The binder covers a surface of helices and loops on an AraC/XylS-type helix-turn-helix domain-containing protein from Flavobacteriaceae, where exposed hydrophobic side chains lie beside several glutamates. All structures and outcomes described here are computed predictions, and none comes from an experiment.

Target sequence: MFGQWKKVKYTCALMKIETKEDASGKIYGRFMKLLDEQFPVHDIYSLPVERRPSEYAKELHIHVNHLNRVVKKHLGKTTTQVISERVLEESKRLLENTPYSIIEISIVLGFSEPSHFSYFFKKRAGSSPVFYREVKNKKDSWI

The binder is a nanobody (VHH), starting as: DVQLQASGGGSVQAGGSLRLSCVASQNIANMRAVGWYRQVPGSQRERVALIAGSYIFYAGSVEGRFTISRDNAKNSIYLQMNNLKPEDSAVYYCRASNFRSYWGQGTQVTVSS

A model of the two together, with the target as the first chain:
């Protein structure tokens, strides 16, 4: 009885350690692939970017809490922060390099309302999307 | 996997109407986007209408004439097509997408002058 219990417990501990580390790195890599494959946005008819961590977790067949732990372990950031950083980067690229309206940009970047996009952008970039684009266009014309 | 079955196509005179239906084998309420596409032989498939979150898109050529809708209780996506023109003739495909896309088999729409 004790021998079987001890063997089972020891085997489970080893499997947990190895499985956790392999699974963590594998989950992280799969998450980053799901995220990165949505970019760059090629046109206004692209599928809207997924911004909800729970939908990434569903695709990975894990609970969102597990995804959050994995992302925190590898990047020191929340899943939402990682997604938001990539969305902000793409926001700037679209504002600088395309004629798309603020409404069109908000849609392809997965915002439910244009005002939510404008708030998101201003909070992180320091200015409204309209003003950001205006300044960038003005700087280019001064050359 | 999600399976989509499109129906409601047919032949109609210019100025007429058709209603396309697409029934999903599973719940599609949480899909990132649902829509209708069309293809003429020898051309690329083009987007006709899309529902994504609270937004609805229409191709410029169909805006004001076509209406996309969904009924989550029936796992269905619809396309009401009014004031049809010969250039609307195509095979129409429904699509539902999350990180992957699922396509219906297509339904032929033919609009005669």
């Amino acid at each position: 009885m004790f021998g079987q219990w001890k063997k089972v417990k020891y085997t489970c501990a080893l499997m947990k350690i190895e499985t956790k580390e392999d699974a963590s790195g594998k989950i992280y890599g799969r998450f980053m692939k799901l995220l990165d494959e949505q970019f760059p946005v090629h046109d206004i008819y692209s599928l809207p970017v997924e911004r909800r961590p729970s939908e990434y977790a569903k695709e990975l067949h894990i609970h969102v809490n597990h995804l959050n732990r994995v992302v925190k372990k590898h990047l020191g950031k929340t899943t939402t922060q990682v997604i938001s950083e990539r969305v902000l980067e793409e926001s700037k690229r679209l504002l600088e390099n395309t004629p798309y309206s603020i409404i069109e940009i908000s849609i392809v970047l997965g915002f439910s309302e244009p005002s939510h996009f404008s708030y998101f952008f201003k909070k992180r970039a320091g200015s409204s999307p309209v003003f950001y684009r205006e300044v960038k266009n003005k700087k280019d014309s001064w050359i | 996997d999600v399976q989509l079955q499109a129906s409601g196509g047919g032949s109609v005179q210019a100025g007429g109407s058709l209603r396309l239906s697409c029934v999903a084998s599973q719940n599609i309420a949480n899909m990132r986007a649902v829509g209708w596409y069309r293809q003429v032989p020898g051309s690329q498939r083009e987007r006709v209408a899309l529902i994504a979150g609270s937004y609805i898109f229409y191709a410029g050529s169909v805006e004001g004439r076509f209406t996309i809708s969904r009924d989550n209780a029936k796992n269905s996506i619809y396309l009401q097509m009014n004031n049809l023109k010969p250039e609307d003739s195509a095979v129409y495909y429904c699509r539902a997408s999350n990180f992957r896309s699922y396509w219906g088999q297509g339904t032929q729409v033919t609009v005669s002058s």

Numbering runs sequentially along each chain and follows no antibody scheme. Each round makes changes to the template, the best binder so far.

## Round 1: S97I/N98Y

Both changes are in CDR3, where S97 rests against target L47 and N98 only grazes it. The variant ranks far worse and is dropped. It cannot be placed reliably on the target, possibly because two larger side chains crowd the loop.

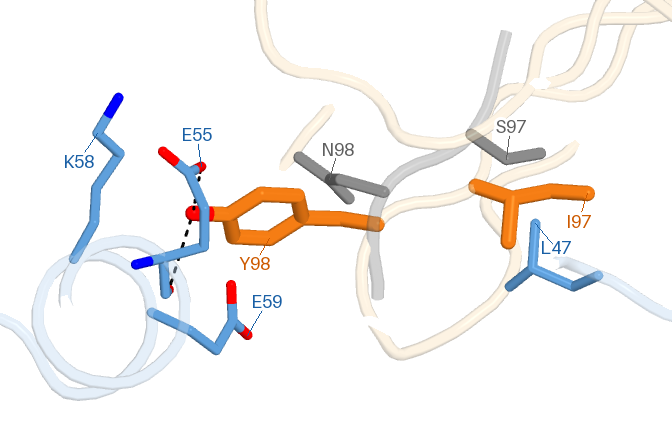
S97I/N98Y near target L47, E55, K58 and E59, with old side chains gray, new ones orange and target residues blue. Each close-up shows one of several predicted models, with close polar atoms joined by dashes; the text follows the consensus of the predictions, so the two can differ.

## Round 2: S54T/F57I

In CDR2, S54 hydrogen-bonds to the backbone of target S112, and F57 lies against target I107. Predicted affinity is about the same, and the template stays. T54 and I57 preserve both contacts, suggesting that another hydroxyl and another hydrophobic group can do the same jobs.

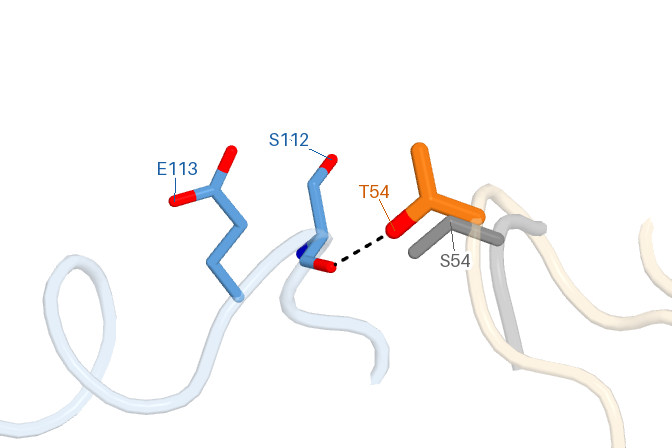
S54T beside target S112 and E113.

## Round 3: R32Y/R100Y

R32 in CDR1 forms a salt bridge with target E50, as R100 in CDR3 does with target E59. The tyrosine pair is strongly disfavored by the calculation. No dependable binding mode emerges, plausibly because neutral rings cannot replace the charges that complement this acidic surface.

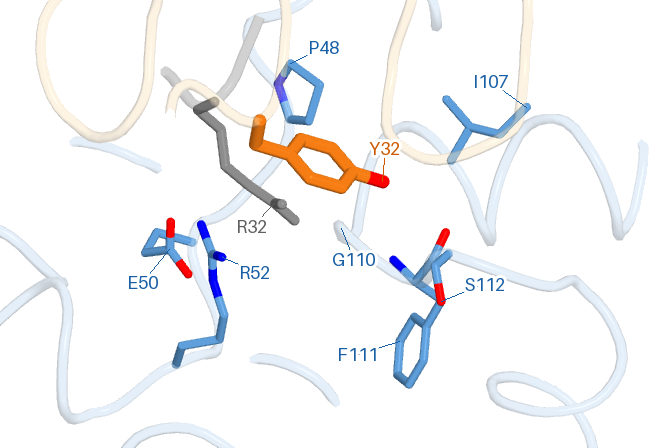
R32Y with target P48, E50, R52 and nearby residues.

## Round 4: N30S/A33E

These CDR1 residues make only glancing contacts, N30 with target R52, E55 and K58, and A33 with target L47 and P48. The ranking hardly moves, so neither change is kept. The S30 backbone hydrogen-bonds to target R52 and E33 leans on target L47, without apparent net benefit.

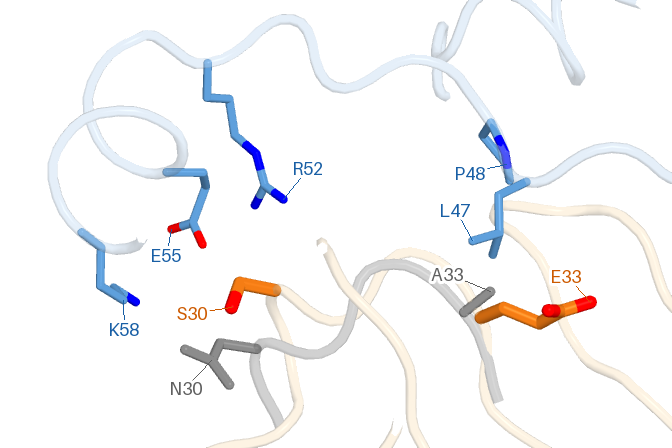
N30S/A33E near target L47, P48, R52, E55 and K58.

## Round 5: S54Q/R95I

S54 bonds to the target S112 backbone, while R95 in CDR3 just brushes target L47. The modelled interaction is essentially unchanged, and the template stands. Q54 touches target S112 without the hydrogen bond and I95 has no lasting contact, so neither original interaction seems essential.

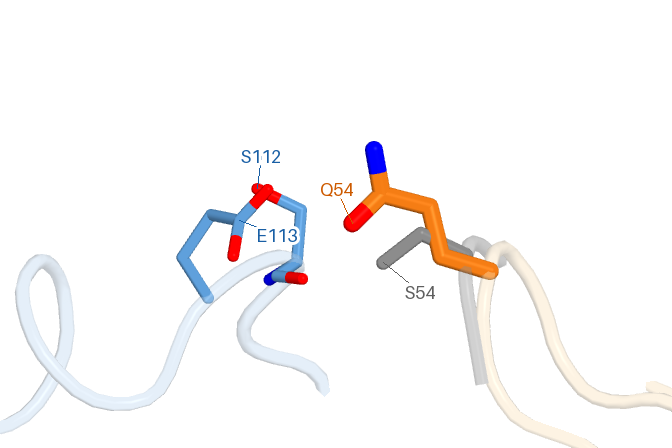
S54Q beside target S112 and E113.

## Round 6: F99Y/R100G

In CDR3, F99 nestles among target L34, E50, Y56 and E59, and R100 pairs with that same E59. Predicted affinity falls sharply, and the binder's placement becomes uncertain. The added hydroxyl, the lost charge or glycine's flexibility could each be responsible.

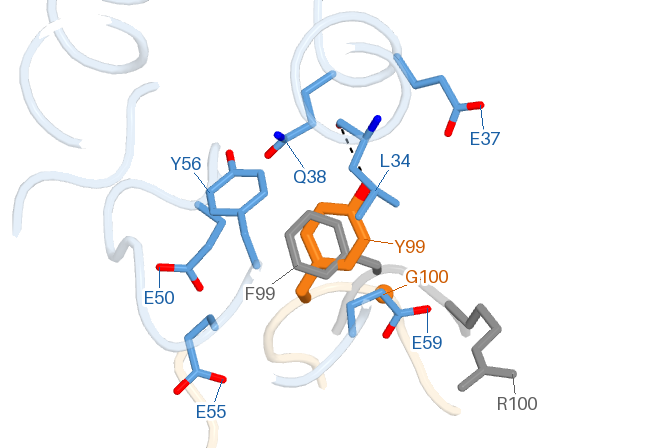
F99Y/R100G with target residues including L34, E50, Y56 and E59.

## Round 7: F99Q/S101Y

Glutamine replaces the F99 ring beside target L34 and Y56, and tyrosine replaces S101, a CDR3 residue with no persistent contact. This design ranks far below the template. Its contacts cannot be assigned, but a polar amide is probably a poor substitute for a ring in a partly hydrophobic site.

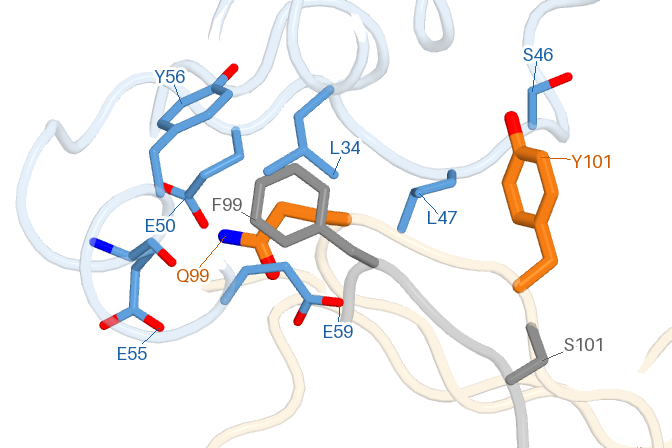
F99Q/S101Y with target residues including L34, L47, E50 and Y56.

## Round 8: S54E/S97P

S54 meets the target S112 backbone, and S97 sits against target L47. The calculation heavily disfavors the pair and yields no trustworthy complex. Proline may distort CDR3, and the new glutamate may be repelled by target E113.

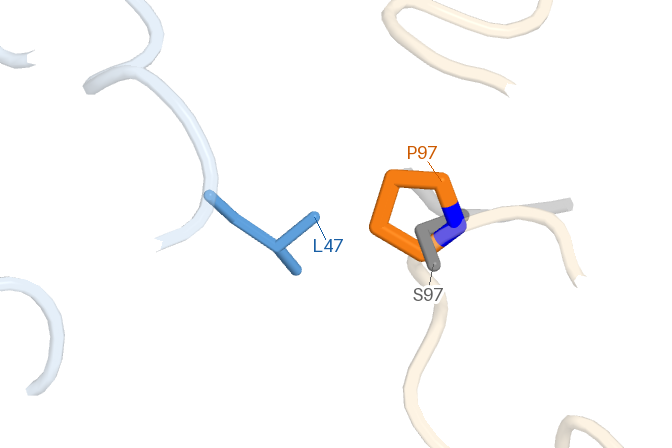
S97P beside target L47, with the variant laid onto the template's pose.

## Round 9: S97F/F99P

Phenylalanine replaces S97 next to target L47, while proline replaces F99 at target L34, E50, Y56 and E59. Predicted affinity is far lower, with no well-defined docking. A ring placed two positions earlier probably cannot fill the vacated site, and proline may also reshape the loop.

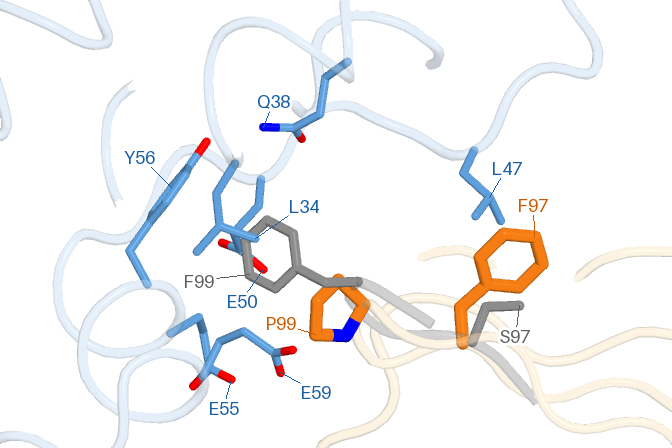
S97F/F99P laid onto the template's pose, near target L34, L47, E50, Y56 and E59.

## Round 10: N30S/G53L

N30 skims target R52, E55 and K58, and G53 in CDR2 has no stable contact. The modelled interaction gets much stronger, and this variant becomes the template.

L53 now lies against target P48 and G110, binder Y55 gains a hydrogen bond to the target S112 backbone, and S30 remains peripheral. Leucine plausibly fills unused space over the target's loops, although neither change is tested alone.

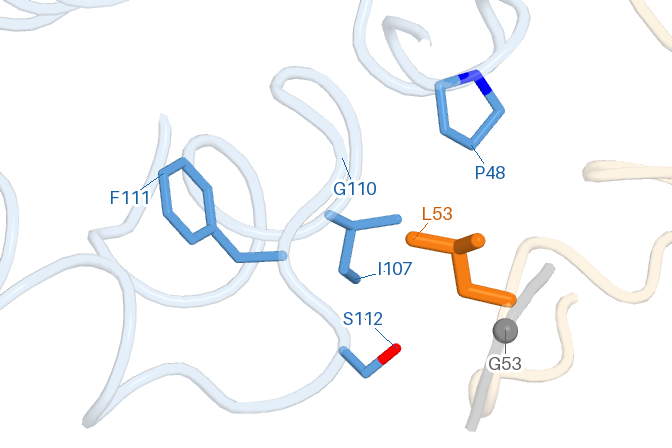
G53L among target P48, I107, G110, F111 and S112.

## Round 11: S54N/F99N

In the new template, S54 still bonds to target S112, and F99 contacts target L34, E50, E55, Y56 and E59. With two asparagines, the design ranks far worse. It has no reliable placement, consistent with a small polar group failing to replace the ring's broad packing, though S54N may contribute.

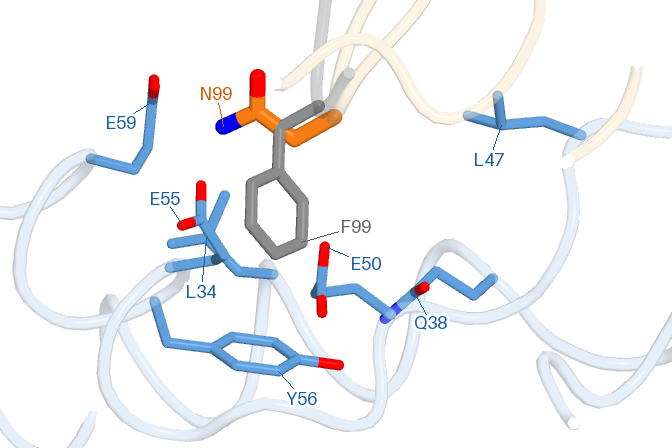
F99N with target residues including L34, E50, Y56 and E59.

## Round 12: Y55F/F99Y

Y55 in CDR2 covers target I107 and S112 and bonds to the latter's backbone, while F99 occupies the site by target L34 and Y56. Predicted affinity falls steeply, and the binding geometry is unresolved. F99Y also appears in round 6, hinting that its site tolerates a hydroxyl poorly, but each case includes a second change.

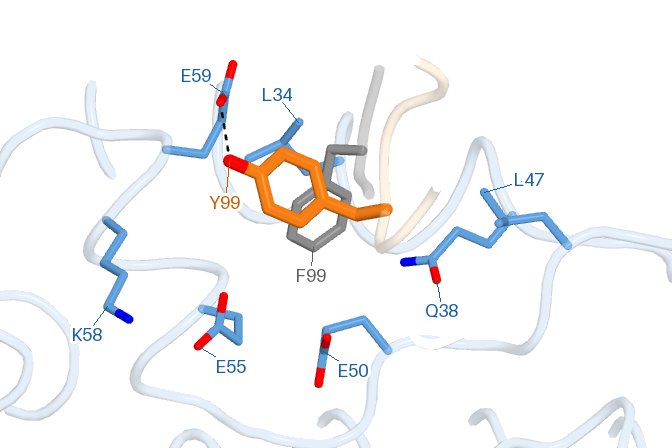
F99Y with target residues including L34, Q38, E50 and E59.

## Round 13: S30H/Y55G

S30 lightly touches target R52 and E55, whereas Y55 rests on target I107 and S112. The modelled interaction gets much weaker. H30 grazes target E55, G55 holds no contact, and the binder shifts. Its R32 gains a hydrogen bond to target Q38 but loses the salt bridge to target E50, and both R32 and A52 lose their packing against target P48. The missing ring may have held the binder in register.

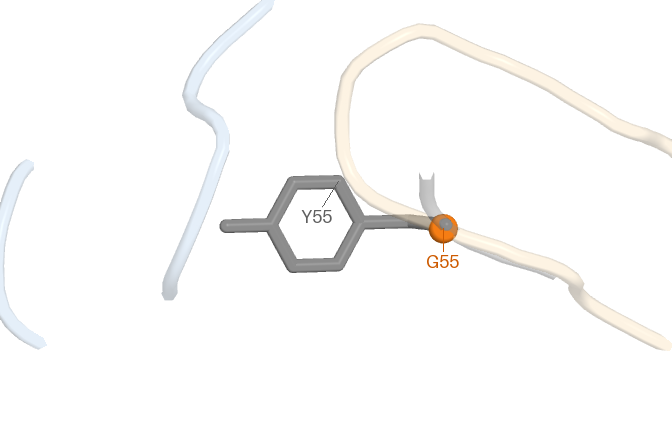
Y55G with the template laid onto the variant's pose and no target residue close enough to draw.

## Round 14: R32I/Y55R

R32 runs along target L47 to E50, bonding to the P48 backbone and pairing with E50, while Y55 covers target I107 and S112. The variant is strongly disfavored by the calculation. I32 still touches target P48 and E50, and R55 touches target I107, but the salt bridge and both hydrogen bonds are gone, which likely explains the loss.

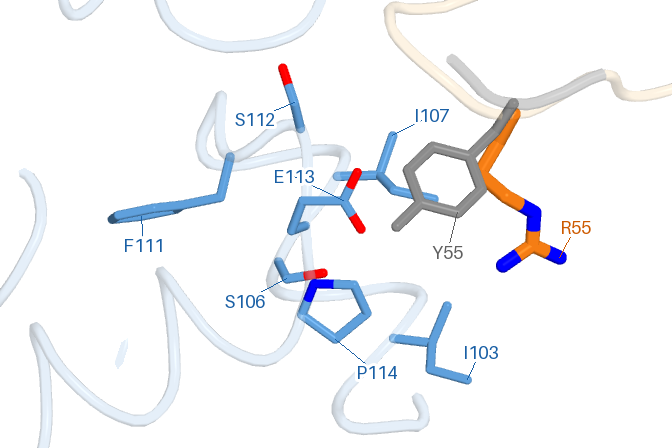
Y55R with target residues including I107, S112, E113 and P114.

## Round 15: S30L/N98K

Both residues are marginal, S30 near target R52 and E55, and N98 near target L47. Predicted affinity is much lower. K98 gains a salt bridge with target E55, but L30 makes no steady contact and binder R32 stops packing against target P48. These contacts do not readily explain so large a drop.

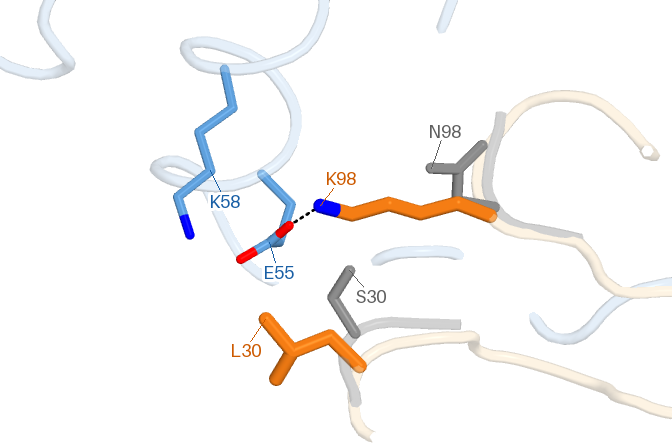
S30L/N98K near target E55 and K58.

## Round 16: A52S/L53Y

In CDR2, A52 and L53 both press on target P48, and L53 also reaches target G110. The pair ranks far worse. S52 only brushes target P48 and I107, and Y53 lies on target G110 and S112. Binder R32 stops packing against target P48 and binder Y55 loses its hydrogen bond, while new bonds form to target Q38 and Y45. Poorer nonpolar coverage of target P48 is a likely cause.

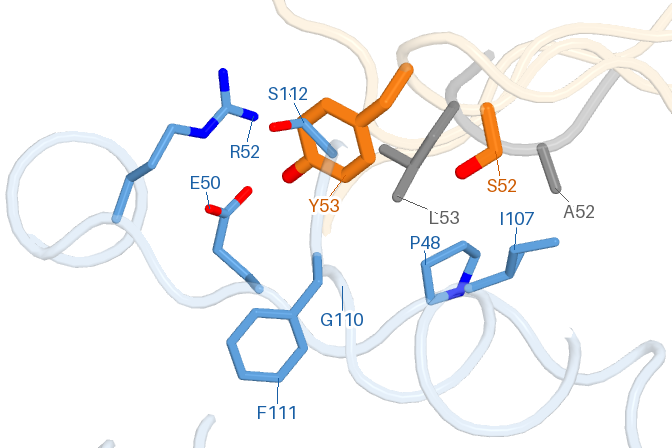
A52S/L53Y with target residues including P48, I107, G110 and S112.

## Round 17: S54K/Y55F

S54 and Y55 each hydrogen-bond to the target S112 backbone, with Y55 also resting on target I107. Predicted affinity holds roughly level, and the template is retained. K54 touches target S112 and forms a salt bridge with target E113, while F55 stays on target I107. Either the lost hydrogen bonds matter little or the new charge pair offsets them.

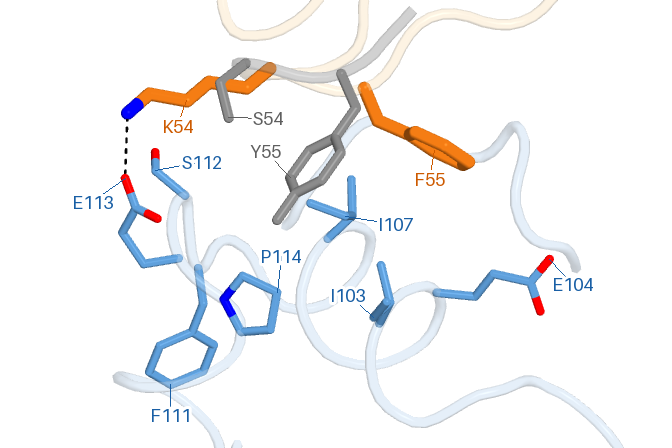
S54K/Y55F with target residues including I107, S112, E113 and P114.

## Round 18: A33L/Y55F

A33 scarcely reaches target L47 and P48, and Y55 engages target I107 and S112. Predicted affinity rises, and both changes are carried forward. L33 settles against target L47, and F55 covers target I107, S112 and P114. Added hydrophobic burial is a plausible reason, since the charged E33 of round 4 reaches the same leucine without a gain, but the two changes are not separated.

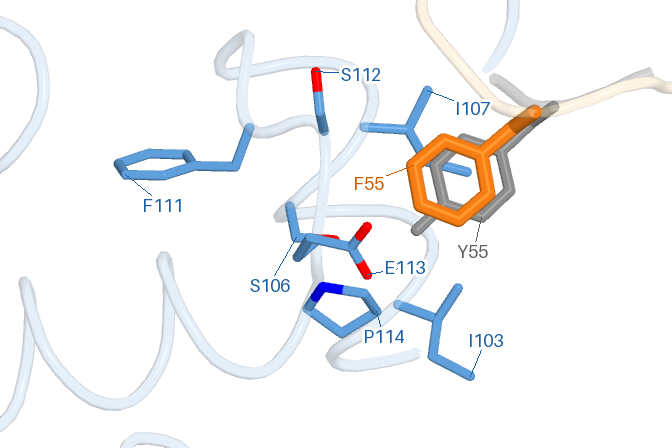
Y55F with target residues including I107, S112 and P114.

The best design overall carries N30S/A33L/G53L/Y55F, ranks far better than the start and has a confidently predicted interface.

Final sequence: DVQLQASGGGSVQAGGSLRLSCVASQNIASMRLVGWYRQVPGSQRERVALIALSFIFYAGSVEGRFTISRDNAKNSIYLQMNNLKPEDSAVYYCRASNFRSYWGQGTQVTVSS

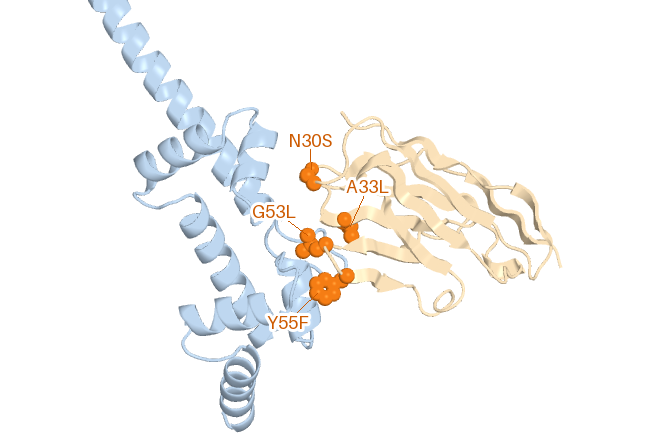
The final complex, with the target pale blue, the binder pale orange and side chains that differ from the start as orange spheres.

Against this target, the predictions favor hydrophobic coverage flanked by positive charge. Binder F99 fills the site at target L34 and Y56, while binder R32 and R100 pair with target E50 and E59. Aliphatic side chains at binder positions 33, 52 and 53 cover target L47, P48 and G110. Position 55 suits an aromatic ring over target I107, with the hydroxyl apparently dispensable. Position 54 accepts threonine, glutamine or lysine, and position 57 accepts isoleucine.

Because changes come in pairs, the cautions are inferences. The calculation disfavors every variant that replaces binder R32, S97, F99 or R100, as well as those that enlarge N98, remove the ring at position 55 or introduce A52S/L53Y. It also argues against adding a salt bridge or hydrogen bond at the expense of packing around target P48.